The binder covers a long helical surface on a chemotaxis protein from Campylobacterales, of which the sequence here may be a single domain. Leucines, isoleucines and valines run along this surface, bordered by polar and charged side chains. The binder is a 94-residue miniprotein with three helices.

Target sequence: MKYEELIKELCDVIKESETNASKIYEDFEYLQESIESMSISLREKEKLTDKISNSLGLLQHQDLHRQKIERVVNFVCEKNHIDKSQYNLASSAKNIDNTEDNMSEEELEALIKQMQG

Starting binder: DEEDDEDEAEFARLERKYFRIVKSIEDDDDDDVPEDLNQVIELLEYGMEPLEFMAEVASEVGGGRAKEFAEFLEDQQKKLKKLVKKIRKVIEEQ

All structures and changes in binding described here come from computation, and none from measurement. Each mutant is compared with the reference, the best design up to that point, and substitutions are always in the binder.

Changing Val22 to Leu in helix 1 leaves the ranking about level. Valine has no stable partner, whereas the longer leucine reaches target Lys68. A lysine's hydrocarbon stem can serve as a packing surface, but this contact appears to be worth little, and the starting design remains the reference.

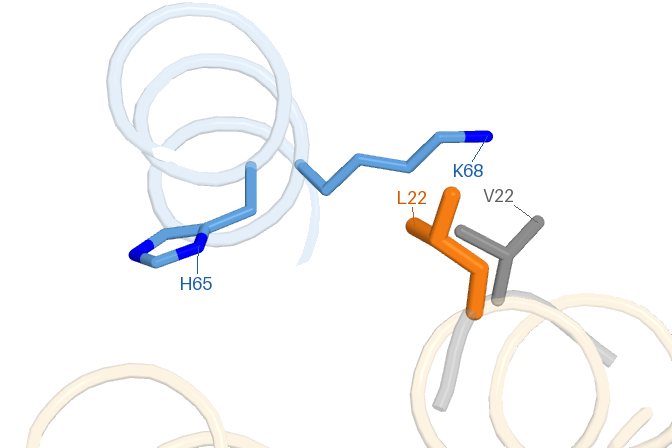
Val22 to Leu near target His65 and Lys68, with the old side chain gray, the new one orange and target residues blue. The close-ups each come from a single predicted structure, whose polar contacts are dashed; the discussion ignores those that don't recur across predictions.

The next mutant combines Asp4 to Glu in helix 1 with Asp30 to Glu in the following loop, and computed binding holds steady. Glu4 preserves the salt bridge to target Arg43 and also lies against target Lys47. Position 30 stays clear of the target. Both substitutions add length without altering charge, which may be why they matter so little. Neither is kept.

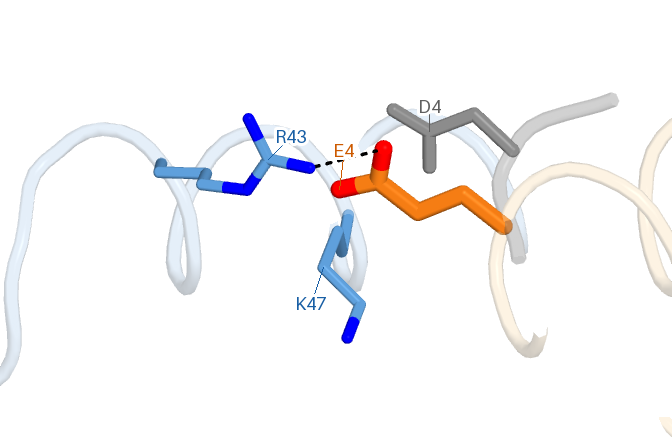
Asp4 to Glu beside target Arg43 and Lys47.

A mutant with Tyr18 to Ala, Leu37 to Ile, Glu56 to Ser and Leu73 to Ile, spread over all three helices, ranks worse and is discarded. In the reference, Tyr18 rests on target His61, Leu37 meets target Leu6, and Glu56 pairs with target Lys51, while Leu73 has no regular partner. The mutant cannot be placed reliably on the target, so its contacts are unknown. Losing both a ring and a salt bridge is a plausible cause.

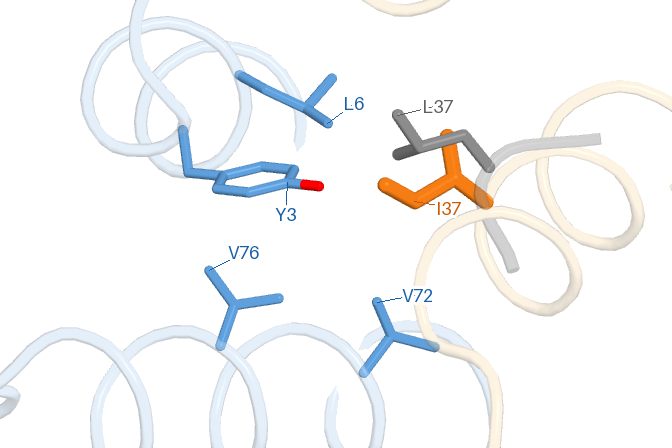
Leu37 to Ile among target Tyr3, Leu6, Val72 and Val76.

With Leu14 to Glu in helix 1 and Lys79 to Leu in helix 3, computed binding goes down, again without a trustworthy model of the complex. Leu14 had leaned on target Leu58, a nonpolar neighbor that offers a carboxylate nothing in exchange for its lost water. Lys79 had only grazed target Glu16, though leucine removes any charge attraction there. Either substitution could be responsible, and both are dropped.

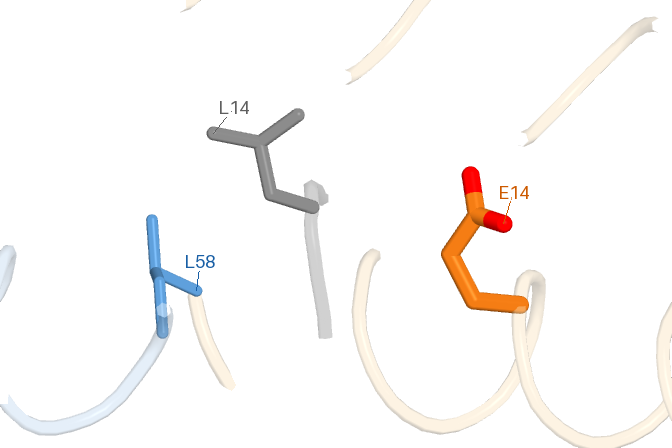
Leu14 to Glu, overlaid on the reference pose beside target Leu58.

Asp1 to Ile, Asp31 to Glu, Glu56 to Trp and Lys79 to Gln together underperform in silico and are set aside. The binder's N-terminal residue gives up its salt bridge to target Arg43. In helix 2, Trp56 lies against target Lys51 but cannot pair with its charge as glutamate did. Loop position 31 and position 79 remain marginal contacts, so the lost ion pairs are the likelier explanation.

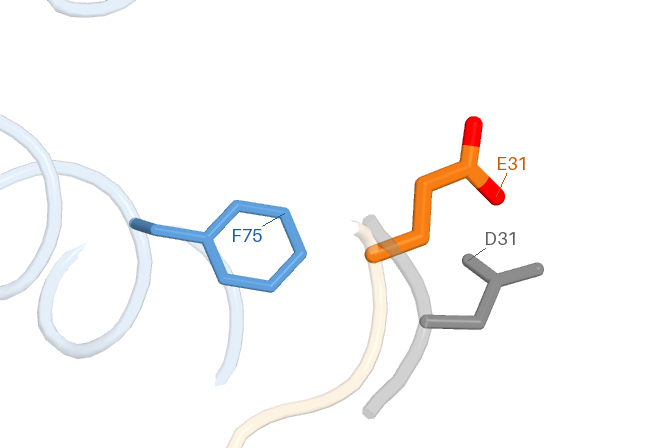
Asp31 to Glu near target Phe75, with the old binder overlaid on the new pose.

Pairing Phe11 to Glu and Leu14 to Trp in helix 1 with Val40 to Ile and Tyr46 to Phe in helix 2 gives a mutant that is inferior by the score. Phe11 had covered target Asn54 and Leu58, and glutamate engages neither, although Trp14 still touches Leu58. Ile40 exchanges target Ile69 for Leu10 while holding Val72, and Phe46 retains target His65 but loses His61. Uncovering the surface beneath Phe11 may be costly, but its share cannot be separated from the rest. The reference stands.

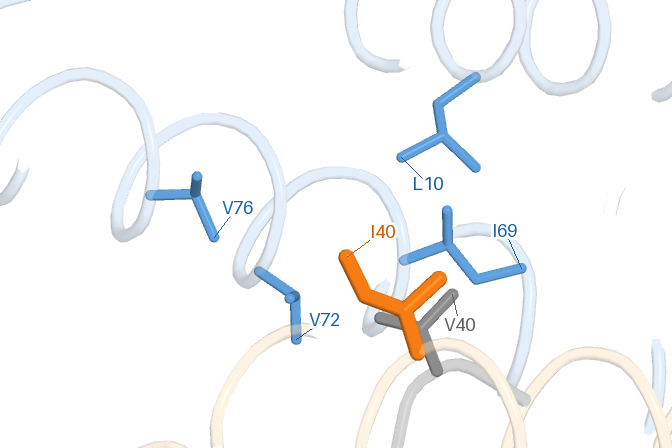
Val40 to Ile among target Leu10, Ile69, Val72 and Val76.

Ile87 to Thr, alone in helix 3, ranks better and becomes the reference. Threonine is smaller and more polar, yet it still contacts target Leu6. The differences lie in helix 2, where Leu37 gains target Tyr3, Val40 trades target Ile69 for Leu10, and Glu60 settles against target Lys51. Pro50 and Ala58 lose target Leu59 and Leu31, respectively. The smaller side chain may let the helices seat differently, though the contacts do not clearly explain the gain.

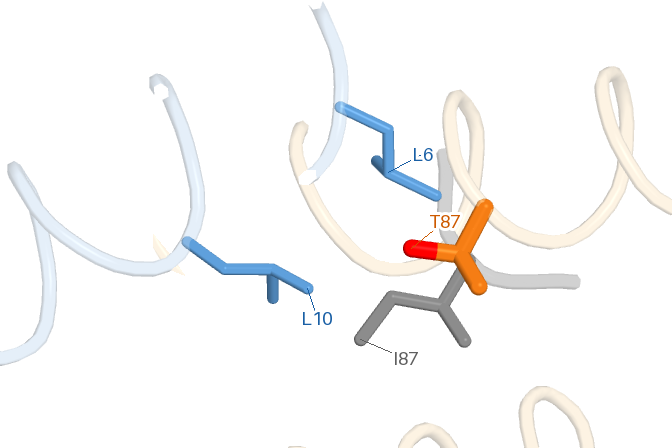
Ile87 to Thr beside target Leu6 and Leu10.

Computed binding goes up with Glu15 to Ile, Phe53 to Tyr, Phe69 to Leu and Gln94 to Ser. In helix 1, where glutamate had no lasting contact, Ile15 reaches target Leu58, His61, Ile112 and Met115, a largely nonpolar patch suited to a branched hydrocarbon. In helix 2, Tyr53 keeps its ring on target Leu58 and adds a hydrogen bond to target Asn54.

The other substitutions give up contacts. Leu69 in helix 3 retains target Ile24, Asp27 and Phe28 but not Leu31, and the terminal Ser94 only brushes target Tyr3, to which glutamine had hydrogen bonded. Elsewhere, binder Glu3 gains salt bridges to target Lys47 and Lys51. Ile15 and Tyr53 offer the most evident explanation, but neither is tested alone. All four substitutions pass into the new reference.

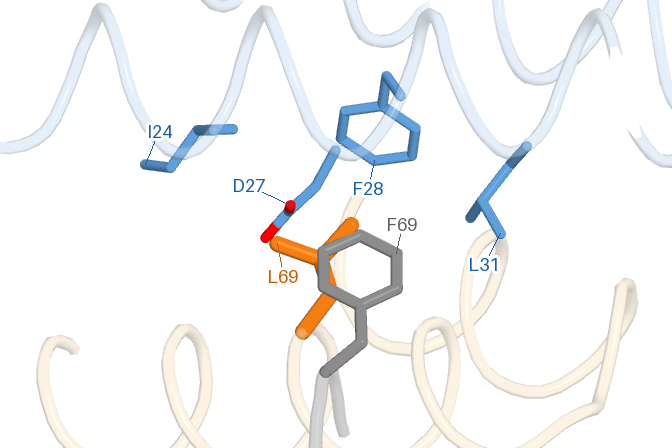
Phe69 to Leu among target Ile24, Asp27, Phe28 and Leu31, with the old binder overlaid on the new pose.

Gly47 to Thr in helix 2, together with Lys79 to Arg, ranks about the same and is not adopted. Glycine had scarcely reached target His65; threonine hydrogen bonds to it and makes a backbone hydrogen bond with target Gln62. Arg79 preserves the salt bridge that lysine now forms with target Glu16 and adds contact with target Val13. Losses at binder Glu3 and Asp7 may offset these additions.

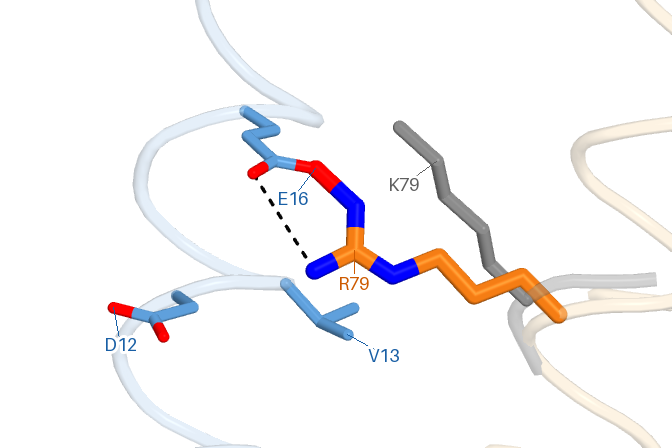
Lys79 to Arg near target Asp12, Val13 and Glu16.

Lys79 to Arg by itself also ties in silico, so lysine stays. Arginine again pairs with target Glu16 and touches Val13, suggesting that either positive side chain serves here. Comparison with the preceding mutant implies that Thr47, despite its hydrogen bonds, adds little overall.

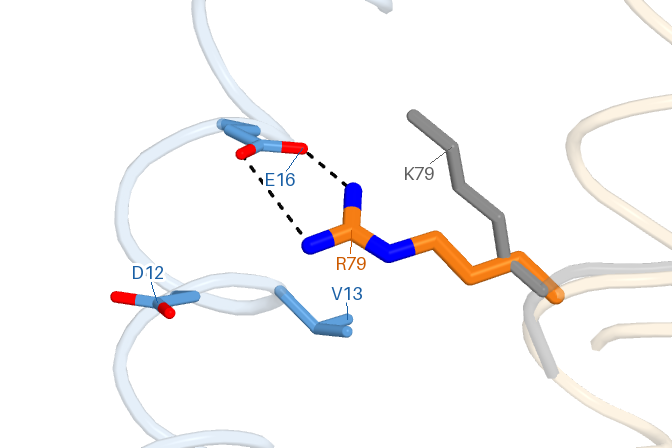
The single substitution Lys79 to Arg, with target Asp12, Val13 and Glu16.

The combination of Asp7 to Glu, Phe19 to Ile, Leu43 to Gln and Val90 to Leu ranks worse and is not retained. In helix 1, Phe19 had spanned target His61, Glu100, Met103, Leu108 and Leu111, all of which isoleucine loses. Glu7 likewise loses target Lys51 and Asn54. Gln43 in helix 2 keeps target His65 and Ile69 but releases Lys68, and Leu90 in helix 3 trades target Met1, Tyr3 and Leu6 for Lys2. The whole binder shifts, so blame is hard to assign, but the broad footprint of Phe19 is a conspicuous loss.

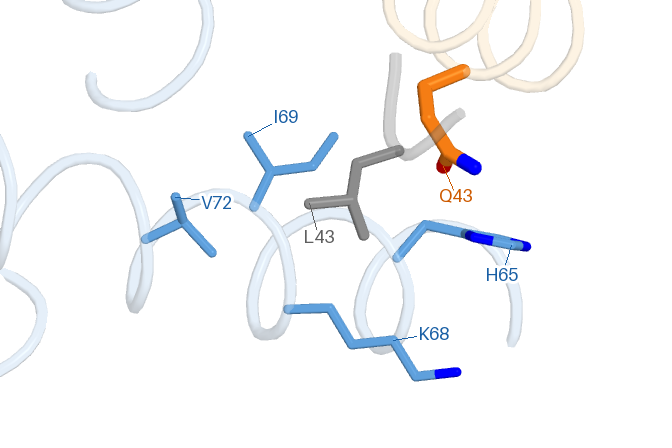
Leu43 to Gln among target His65, Lys68, Ile69 and Val72.

Asp28 to Gly and Asp30 to Pro leave computed binding essentially unchanged. Both lie in the loop between helices 1 and 2, and neither engages the target before or after. That separation probably explains why such different backbone preferences are tolerated. The reference keeps its aspartates.

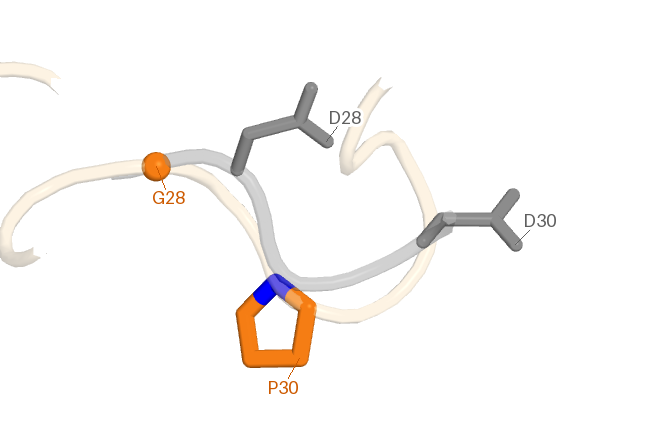
Asp28 to Gly and Asp30 to Pro, with no target residue close enough to draw.

The mutant carrying Val33 to Thr and Leu37 to Phe, early in helix 2, outperforms the reference in silico and replaces it. Threonine has nearly the shape of valine and stays against target Tyr3, while its hydroxyl allows a hydrogen bond to target Asn80. Phe37 keeps target Tyr3 and Leu6 and extends to Val76. Either addition could account for the improvement.

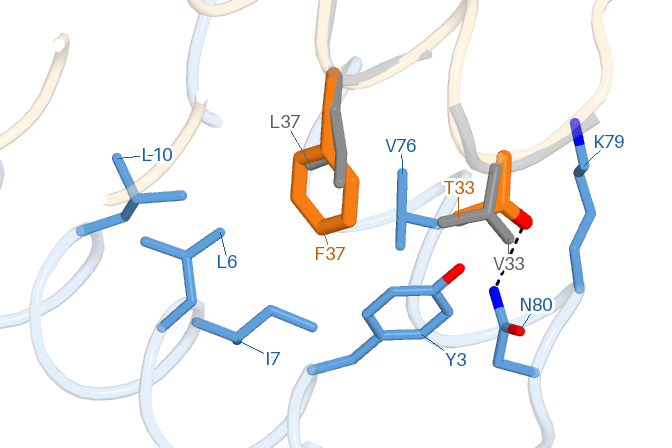
Val33 to Thr and Leu37 to Phe, with target Tyr3, Leu6, Val76 and Asn80 among the surrounding residues.

Reverting Phe37 to Leu makes no real difference by the score. Leucine loses target Val76 but holds Tyr3 and Leu6. Since this mutant still has Thr33, the earlier gain probably owes more to the threonine than to the aromatic ring. Phe37 remains in the reference.

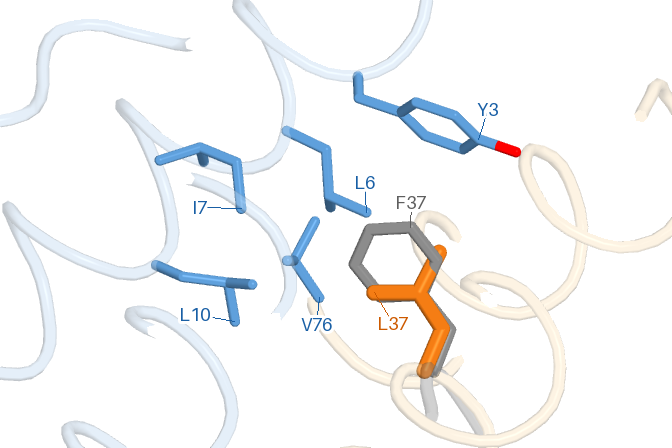
Phe37 to Leu among target Tyr3, Leu6, Ile7, Leu10 and Val76.

With Asp7 to Ala, Leu51 to Asp, Leu69 to Phe and Thr87 to Ile, computed binding goes down sharply, and no dependable pose emerges. Asp7 had touched target Lys51, while Leu51 in helix 2 had only skimmed target Gln62. The other two substitutions restore starting residues, facing target Ile24, Asp27 and Phe28 at position 69 and target Leu6 at position 87. Undoing Thr87 may contribute, and aspartate, a poor helix former, may disturb the binder's own fold. None is carried forward.

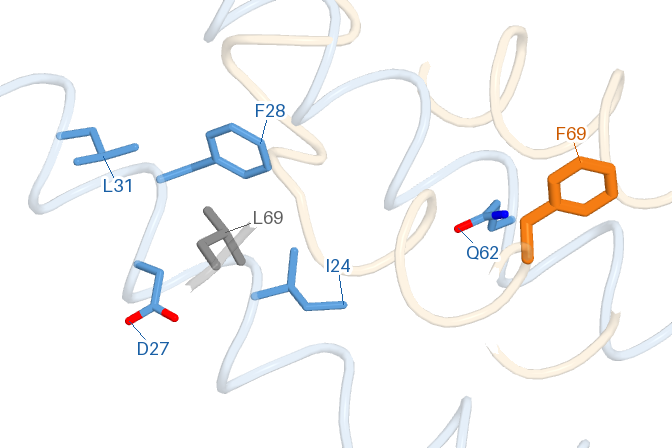
Leu69 to Phe, overlaid on the reference pose near target Ile24, Asp27, Phe28, Leu31 and Gln62.

Thr33 to Ile with Gly47 to Met is inferior by the score, leaving the reference in place. Ile33 touches target Tyr3 and Lys79 but cannot make the hydrogen bond to Asn80. Met47 keeps the backbone hydrogen bond to target Gln62 and adds contact with His65. The result fits a preference for a hydroxyl at position 33, although methionine's bulk could also be at fault.

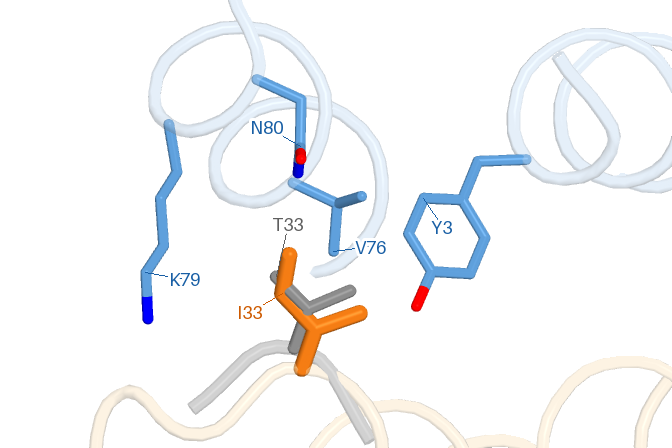
Thr33 to Ile near target Tyr3, Val76, Lys79 and Asn80.

The best design overall carries Glu15 to Ile, Val33 to Thr, Leu37 to Phe, Phe53 to Tyr, Phe69 to Leu, Ile87 to Thr and Gln94 to Ser. It ranks far better than the start, and its interface is predicted with confidence.

Final binder: DEEDDEDEAEFARLIRKYFRIVKSIEDDDDDDTPEDFNQVIELLEYGMEPLEYMAEVASEVGGGRAKELAEFLEDQQKKLKKLVKKTRKVIEES

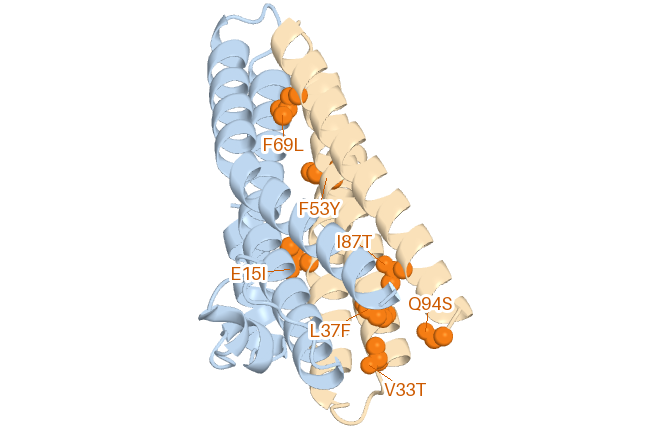
The whole final complex, with the target pale blue, the binder pale orange and side chains that differ from the start as orange spheres.

Against this target, the predictions favor broad nonpolar coverage from helix 1, with binder Phe11 and Leu14 on target Leu58, and Ile15 and Phe19 reaching the target's C-terminal helix. Helices 2 and 3 continue that coverage, with leucine or phenylalanine at position 37 beside target Tyr3 and Leu6, and Leu69 against target Ile24 and Phe28. Hydroxyl groups appear to suit the spots where nonpolar surface meets an asparagine, as with Thr33 at target Asn80 and Tyr53 at target Asn54. The best isolated evidence is for threonine over isoleucine at position 87.

Around this core, the favored design keeps acidic residues facing target Arg43, Lys47 and Lys51, and a positive residue at binder position 79 facing target Glu16. On the evidence of grouped substitutions, the predictions argue against charges at positions 11, 14 and 51, removal of the rings at 18 and 19, and loss of peripheral salt bridges.